The target was the DNA-binding response regulator MtrA.

Target sequence: MREPPAMPRSHRQRVKTILVVDDELASAEVLSLILEEEGYRTFCAANGQQGLARVRDVRPHLVVLDYMMPVMNGAEMGAALRASADTRDIRILMNSSLPEDAVRTHFSKYDAFLRKPYNVDVALTLIAKLLNGDQQLR

Starting binder sequence: MTEAERQLAKAIDYLMSLPESRAEAILKMLLDAPPGDYKRLEDAFARRFARQGIHRKLSVNELALSFALAIRRVKRAAQ

Co-folded model of the target and the binder:
Amino acid sequence: MREPPAMPRSHRQRVKTILVVDDELASAEVLSLILEEEGYRTFCAANGQQGLARVRDVRPHLVVLDYMMPVMNGAEMGAALRASADTRDIRILMNSSLPEDAVRTHFSKYDAFLRKPYNVDVALTLIAKLLNGDQQLR
Amino acid sequence: MTEAERQLAKAIDYLMSLPESRAEAILKMLLDAPPGDYKRLEDAFARRFARQGIHRKLSVNELALSFALAIRRVKRAAQ
Repeated sequence: MREPPAMPRSHRQRVKTILVVDDELASAEVLSLILEEEGYRTFCAANGQQGLARVRDVRPHLVVLDYMMPVMNGAEMGAALRASADTRDIRILMNSSLPEDAVRTHFSKYDAFLRKPYNVDVALTLIAKLLNGDQQLR
Repeated sequence: MTEAERQLAKAIDYLMSLPESRAEAILKMLLDAPPGDYKRLEDAFARRFARQGIHRKLSVNELALSFALAIRRVKRAAQ
């Protein structure tokens, strides 16, 4: 009796890693499950401080970043990512209950914005675009 | 696995048991709900979950994601 094998990386050209940073624990958990079912490798963090530590360990290709979080909010984490040469090229999808104008007042150096609540198919399309190309703005 | 994770798994299973058309209608309603309805909706689902032995309160965003996951899994299982 054998467990199914883990899908080898060679079956896909490259497995992209996504870090989901959100203090709403079920949001992070459910989004991570959806993303893993789409073939991404995912990790979670509950605030910006944990998020920065996890970025150092995991080196994700994309961070899905909530704005309103305790300890260190998404603007602070986003700014920290852009400040270091090691992390400034990581893609950032801001994912917020606040309107984009309100978020941009505090941090604007993200690659895309997705307002909560959102359609998962729209989110998956946006995430794929961020990870596989930058030929389109927005 | 934490207790919160177990309760979420139970919630997902319950949502998967709903008729697909009802789950889709609820998801659409959650996505369209104005913020002024959020507390009422969140409380209503917490009570519905409690009647099923599920002890987890989810925000509107968490509910919408959970319905989306449940619908996706049901559709995959049917194929």

All structures and binding effects described here came from computation, not measurement.

## Step 1

The binder substitutions Glu62→Leu, Leu69→Met and Arg76→Lys were predicted to impair binding severely. In the binder's fourth helix, Glu62 had hydrogen-bonded to the backbone of target Ala26 and Ser27, Leu69 had rested on the target's hydrophobic Val30, Leu33 and Ile34, and Arg76 had formed a salt bridge with target Glu37. A leucine side chain cannot hydrogen-bond, but the variant could not be placed reliably, leaving the cause uncertain. The starting design remained the running best.

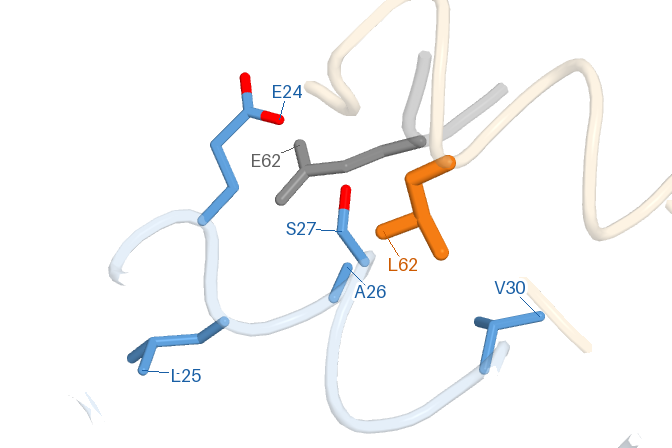
Glu62→Leu laid onto the earlier pose near target Glu24, Ala26 and Ser27, with the old side chain gray, the new one orange and target residues blue. Here and below, any dashes link polar atoms that lie close in one sampled model; only those that persist from model to model count as bonds in the text.

## Step 2

Computed binding went down sharply with Leu31→Ala, Glu62→Tyr and Ala68→Gly. Binder residue 31 exchanged target Pro117 and Tyr118 for Arg115 and Asn119, and Gly68 lost alanine's contact with target Val120. Tyr62 reached target Val30, which binder Leu8 no longer touched. Shrinking two side chains while enlarging another may have shifted the binder's seating.

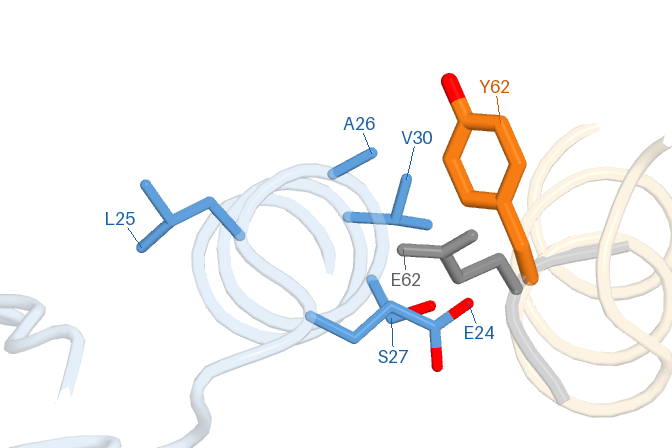
Glu62→Tyr beside target Ala26, Ser27 and Val30.

## Step 3

Glu5→Lys, Ala64→Leu and Arg72→Asp were computed to be highly unfavorable. Arg72 had formed salt bridges with target Glu38 and Asp121, whereas Asp72 put a negative charge near target Glu37. Trading attraction for repulsion probably outweighed both the packing of Leu64 against target Pro117 and the removal of Glu5's like charge beside target Glu29.

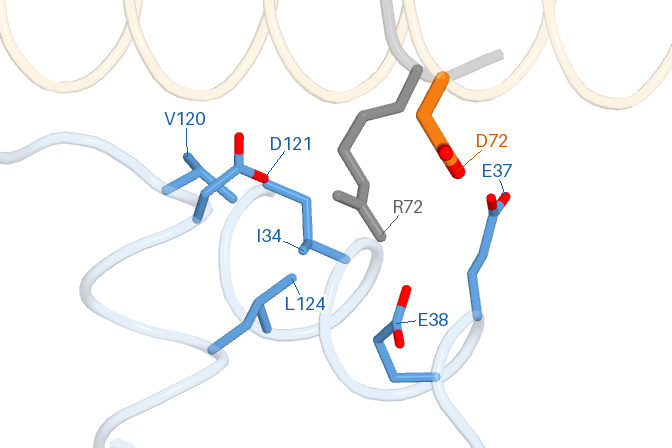
Arg72→Asp among target Glu37, Glu38 and Asp121.

## Step 4

Together, Glu5→Tyr, Leu31→Ile and Arg76→Tyr were predicted to diminish binding greatly. No dependable complex emerged. Tyrosine lacks the charge that had paired Arg76 with target Glu37, and isoleucine, which branches nearer the backbone than leucine, might have fitted target Pro117 and Tyr118 less well.

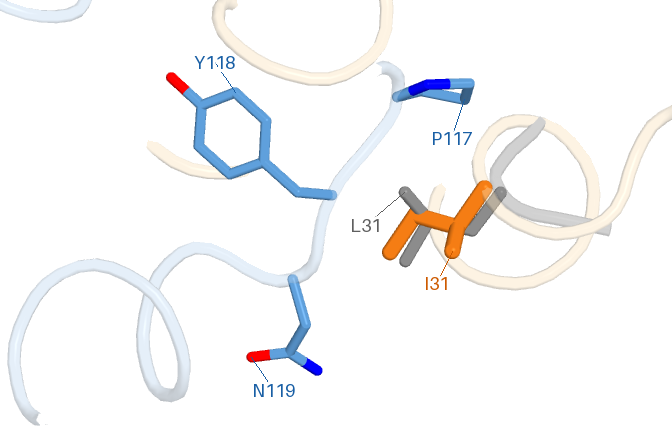
Leu31→Ile overlaid on the earlier pose, with target Pro117, Tyr118 and Asn119.

## Step 5

Asn61→Lys, Glu62→Asp and Arg76→Asn were predicted to be strongly deleterious. Asn61 had hydrogen-bonded to target Ser27 and lain against target Lys116, where another lysine could meet repulsion. Asp62 shortened a hydrogen-bonding side chain, and Asn76 could not form a salt bridge. The variant's position was too uncertain to confirm these explanations.

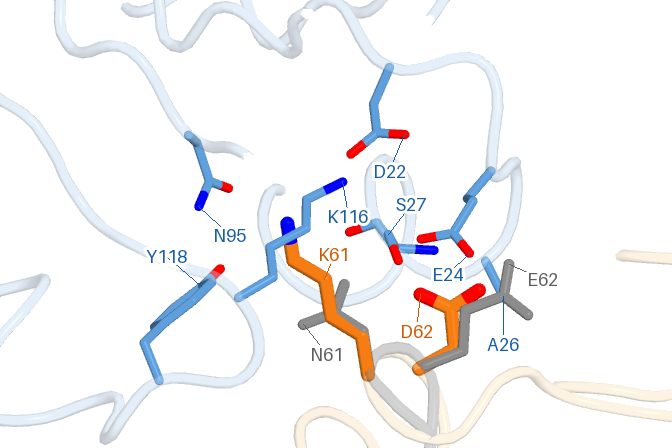
Glu62→Asp and Asn61→Lys on the earlier pose, near target Glu24, Ser27 and Lys116.

## Step 6

With Leu8→Met, Arg56→Leu and Arg76→Glu, computed binding fell steeply. Leu8 had covered target Ala26, Glu29 and Val30, but Met8 kept only Val30. Leu56 lost arginine's marginal contact with target Leu25 and Ala26. Glu76 set an acid beside target Glu37, the former salt-bridge partner, making repulsion a likely contributor.

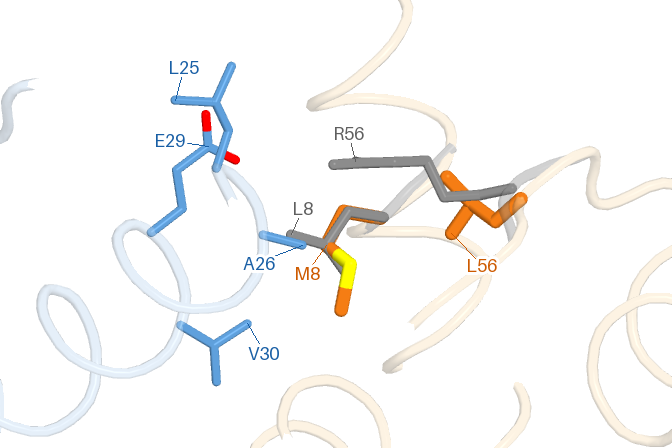
Leu8→Met and Arg56→Leu with target Leu25, Ala26, Glu29 and Val30.

## Step 7

The combination of Glu5→Arg, Leu8→Tyr and Ala68→Val was computed to be very unfavorable. Arginine might have complemented target Glu29, while the other substitutions added bulk where Leu8 had met target Val30 and Ala68 had met target Val120. Without a trustworthy model of the complex, crowding remained only a conjecture.

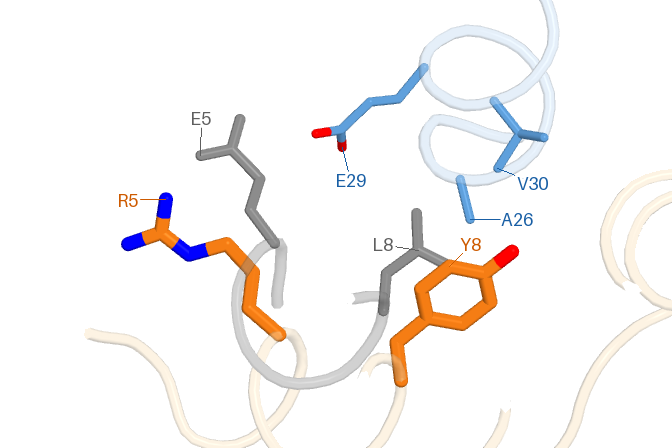
Leu8→Tyr and Glu5→Arg beside target Ala26, Glu29 and Val30.

## Step 8

Glu5→Ser, Asn61→Asp and Ala68→Ile were predicted to impair binding markedly. Ser5 gained a hydrogen bond to target Glu29, and Ile68 still touched target Val120. Asp61, however, lost asparagine's bond to target Ser27 and brought a like charge near target Glu24. That repulsion may explain why binder Ser59 also released its hydrogen bond to Glu24.

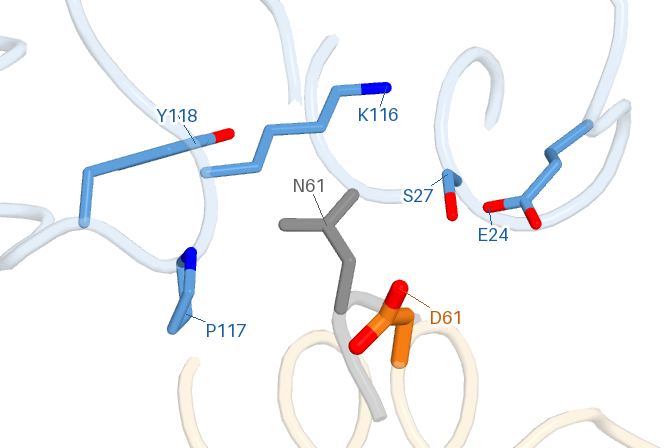
Asn61→Asp near target Glu24, Ser27 and Lys116.

## Step 9

A large drop in computed binding followed Leu58→Ala, Leu69→Phe and Arg73→Tyr. Leu58 had only grazed target Ala26, but Leu69 had occupied the hydrophobic patch around target Leu33, and Arg73 had paired with target Glu37. A rigid ring in that patch and a lost charge were plausible causes, although the new contacts could not be established.

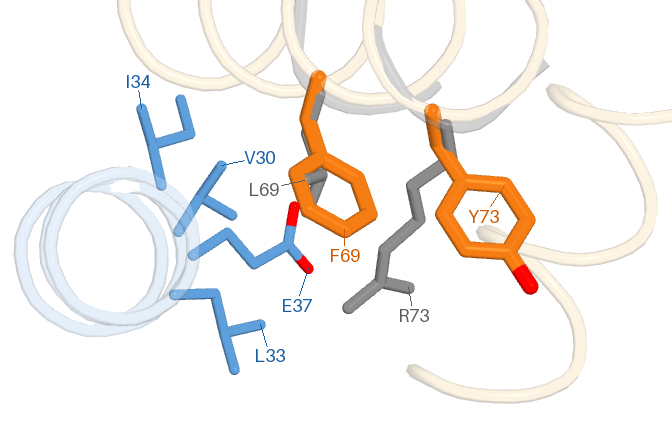
Leu69→Phe and Arg73→Tyr on the earlier pose, with target Val30, Leu33, Ile34 and Glu37.

## Step 10

Ala4→Phe, Ala9→Lys and Ala68→Ser were predicted to improve binding. Ala4 had made no lasting contact, whereas the Phe4 ring lay against target Leu25, Ala26 and Glu29. Residue 9 stayed off the interface, and Ser68 preserved the contact with target Val120. Extra surface buried by phenylalanine was the likeliest explanation, though no variant isolated it. All three substitutions entered the running best.

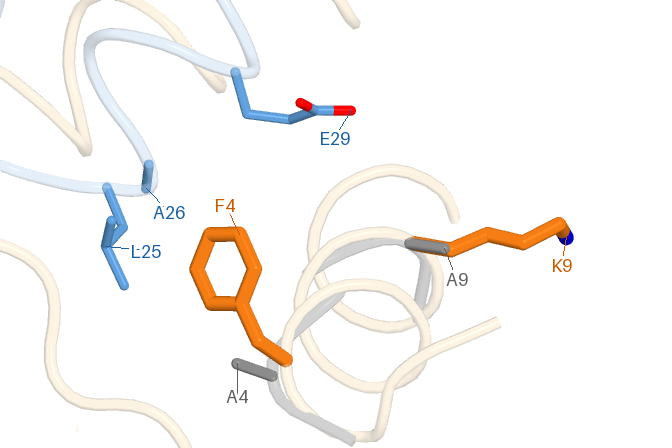
Ala4→Phe and Ala9→Lys, shown with target Leu25, Ala26 and Glu29.

## Step 11

On this new background, Leu31→Arg, Tyr38→Ile and Arg76→Asp were predicted to be highly deleterious. Arg31 kept target Pro117 but lost Tyr118, and Ile38 gave up tyrosine's faint contact with that proline. Asp76 replaced a salt bridge to target Glu38 with a like charge near target Glu37. As in step 6, an acid seemed poorly suited to this acidic surface.

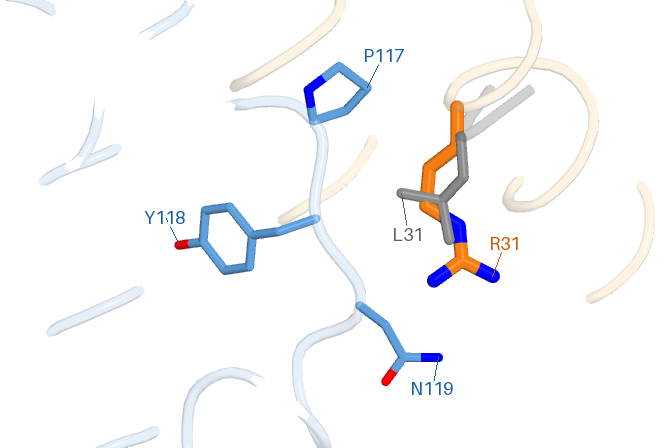
Leu31→Arg beside target Pro117, Tyr118 and Asn119.

## Step 12

Computed binding went far down with Phe4→Val, Ser68→Thr and Arg72→Gln. The smaller Val4 reached only target Leu25, and neutral Gln72 merely brushed the target where arginine had bridged to its Glu38 and Asp121. Thr68 added contact with target Ile34, apparently too little to offset the lost packing and charge pairing.

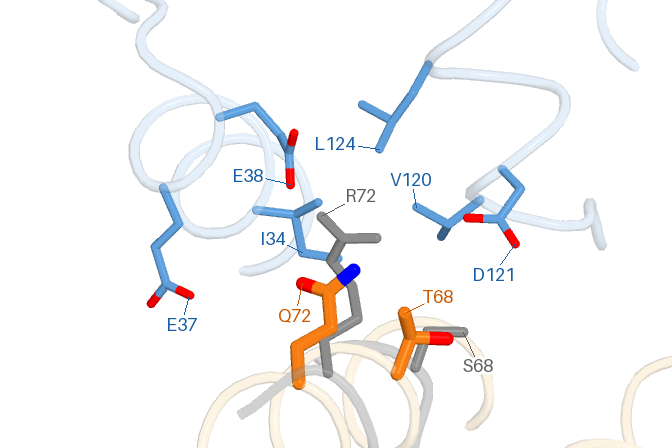
Arg72→Gln and Ser68→Thr among target Ile34, Glu38, Val120 and Asp121.

## Step 13

Phe4→Ile, Leu8→Tyr and Ser59→His were computed to be strongly unfavorable. Phe4 and Leu8 had shared the surface around target Ala26 and Glu29, while Ser59 had hydrogen-bonded to target Glu24. As in step 7, a variant carrying Tyr8 had no well-defined placement, which suggested, without proving, that the ring fitted poorly.

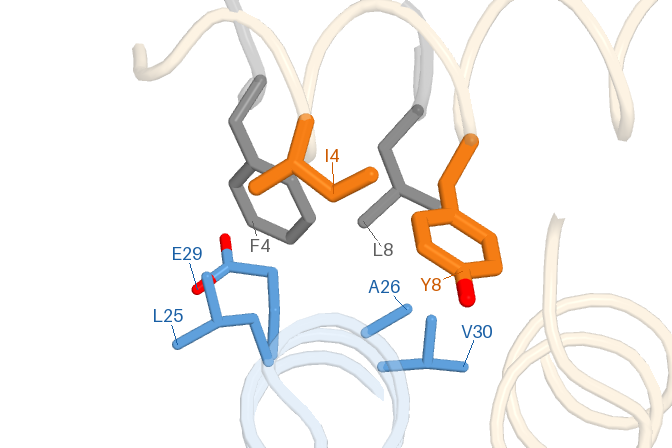
Phe4→Ile and Leu8→Tyr on the earlier pose, with target Leu25, Ala26, Glu29 and Val30.

## Step 14

Introducing Phe4→Lys, Leu31→Pro and Asn61→Leu was predicted to diminish binding drastically. With no credible bound arrangement, only chemistry offered clues. Lys4 removed the ring that had covered target Leu25, Pro31 could have distorted the binder's second helix opposite target Pro117, and the Leu61 side chain could not hydrogen-bond to target Ser27.

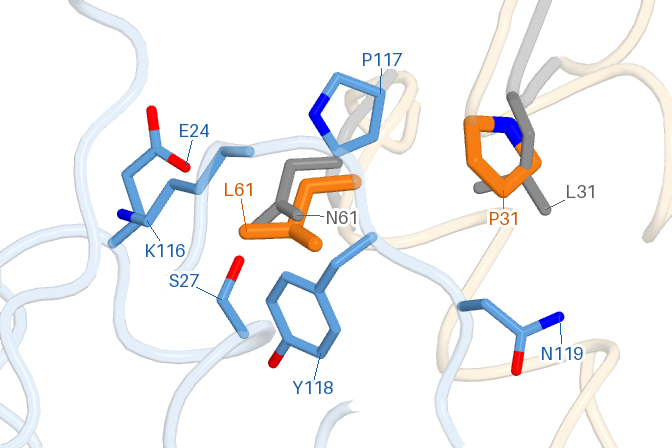
Asn61→Leu and Leu31→Pro near target Ser27, Lys116, Pro117 and Tyr118.

## Step 15

Met29→Ala, Glu62→Ala and Gln79→Arg were predicted to impair binding greatly. Ala62 shed the like charge near target Glu24, but also the hydrogen bond to the backbone of target Ala26, and binder Phe4 slipped off target Leu25 and Glu29. Binder residues 29 and 79 had no stable target contact before or after, so any effect of theirs was presumably indirect.

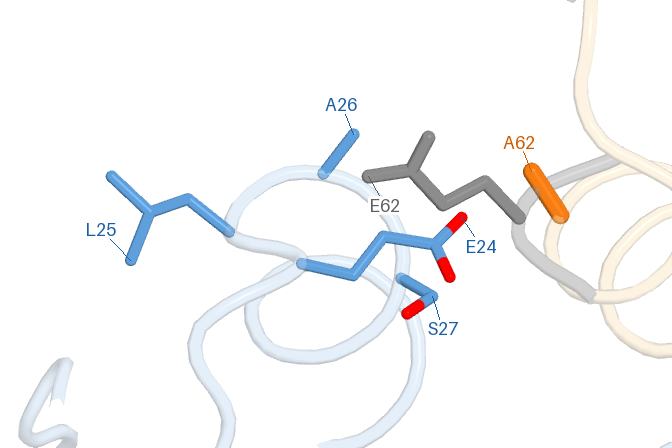
Glu62→Ala beside target Glu24, Ala26 and Ser27.

## Step 16

Computed binding went up with Tyr38→His, Leu58→Pro and Glu62→Ala. Ala62 sat against target Ala26 with no charge to repel target Glu24, while His38 and Pro58 only skimmed the target. Binder Ser59 gained a backbone hydrogen bond to target Glu24 and binder Val60 met target Pro117, perhaps because proline reshaped the adjoining loop. Since step 15 also contained Glu62→Ala, the accompanying substitutions evidently decided the difference. This variant became the running best.

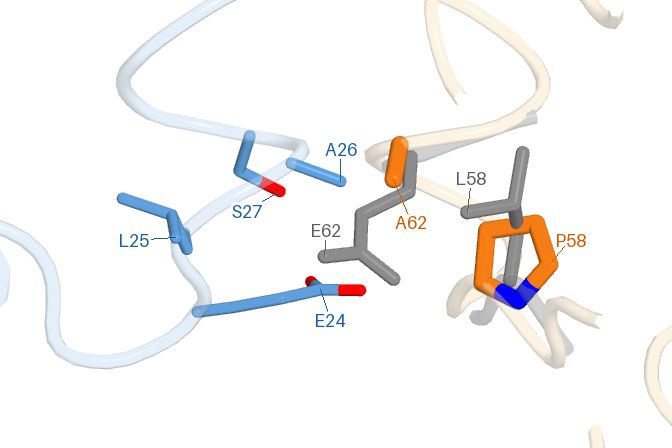
Glu62→Ala and Leu58→Pro with target Glu24, Leu25, Ala26 and Ser27.

## Step 17

Ala62→Ser, Ala64→Glu and Arg73→Asn were predicted to be severely deleterious. Polar groups replaced the methyls that had touched target Ala26 and grazed target Pro117, and Asn73 lacked the charge for arginine's salt bridge to target Glu37. Any of these could have mattered, since the variant's binding geometry was unresolved.

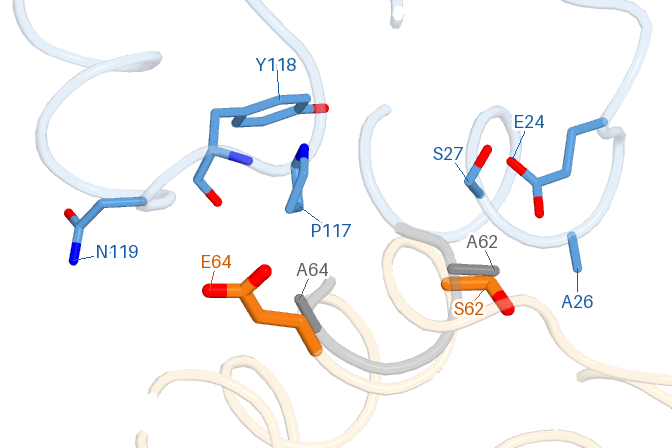
Ala62→Ser and Ala64→Glu near target Ala26, Ser27 and Pro117.

## Step 18

Leu31→Arg, Asn61→Ser and Arg72→Met were computed to be far less favorable than the running best. Leu31 had spanned target Pro117, Tyr118 and Asn119, Asn61 had bonded to target Ser27, and Arg72 had paired with target Glu38 and Asp121. The new complex could not be modelled with confidence, but altering packing, hydrogen bonding and charge together probably disturbed several anchors.

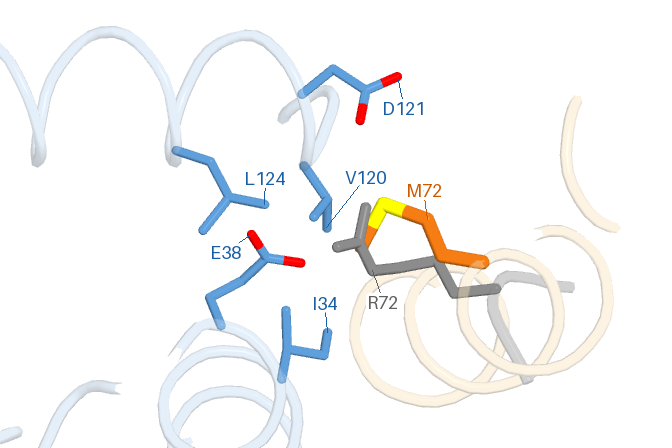
Arg72→Met overlaid on the earlier pose, with target Ile34, Glu38 and Asp121.

## The resulting design

The best design overall came from step 16 and carried Ala4→Phe, Ala9→Lys, Tyr38→His, Leu58→Pro, Glu62→Ala and Ala68→Ser. It was predicted to bind better than the starting design, with a confidently modelled interface.

Final binder sequence: MTEFERQLKKAIDYLMSLPESRAEAILKMLLDAPPGDHKRLEDAFARRFARQGIHRKPSVNALALSFSLAIRRVKRAAQ

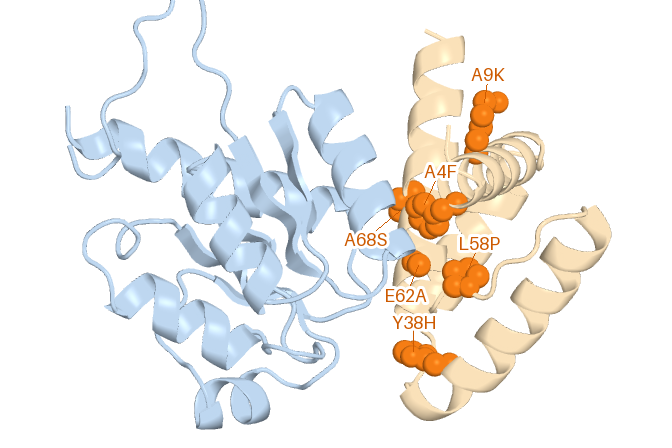
The whole final complex, with the target pale blue, the binder pale orange and side chains that differ from the start as orange spheres.

The predictions favored a binder whose fourth helix matched the changing chemistry of the MtrA surface. At its center, aliphatic Leu65 and Leu69 together covered target Val30, Leu33, Ile34 and Tyr118, while a small alanine or serine at position 68 met target Val120. Further along, Arg72, Arg73 and Arg76 supplied positive charge to target Glu37, Glu38 and Asp121. Near target Glu24 and Ser27, the favored residues were neutral and compact: Ser59 and Asn61 for hydrogen bonds, and Ala62 in the company of Pro58 and His38. On the flanks, aromatic Phe4 and aliphatic Leu8 covered the target helix from Leu25 to Val30, and Leu31 lay on the target's Pro117 loop.

The predictions disfavored variants with acids at binder positions 61, 72 or 76, replacements for any of those three arginines or for Leu31, or aromatic rings at 8 or 69. Because substitutions always came in groups, each of these preferences remained an inference from combined effects.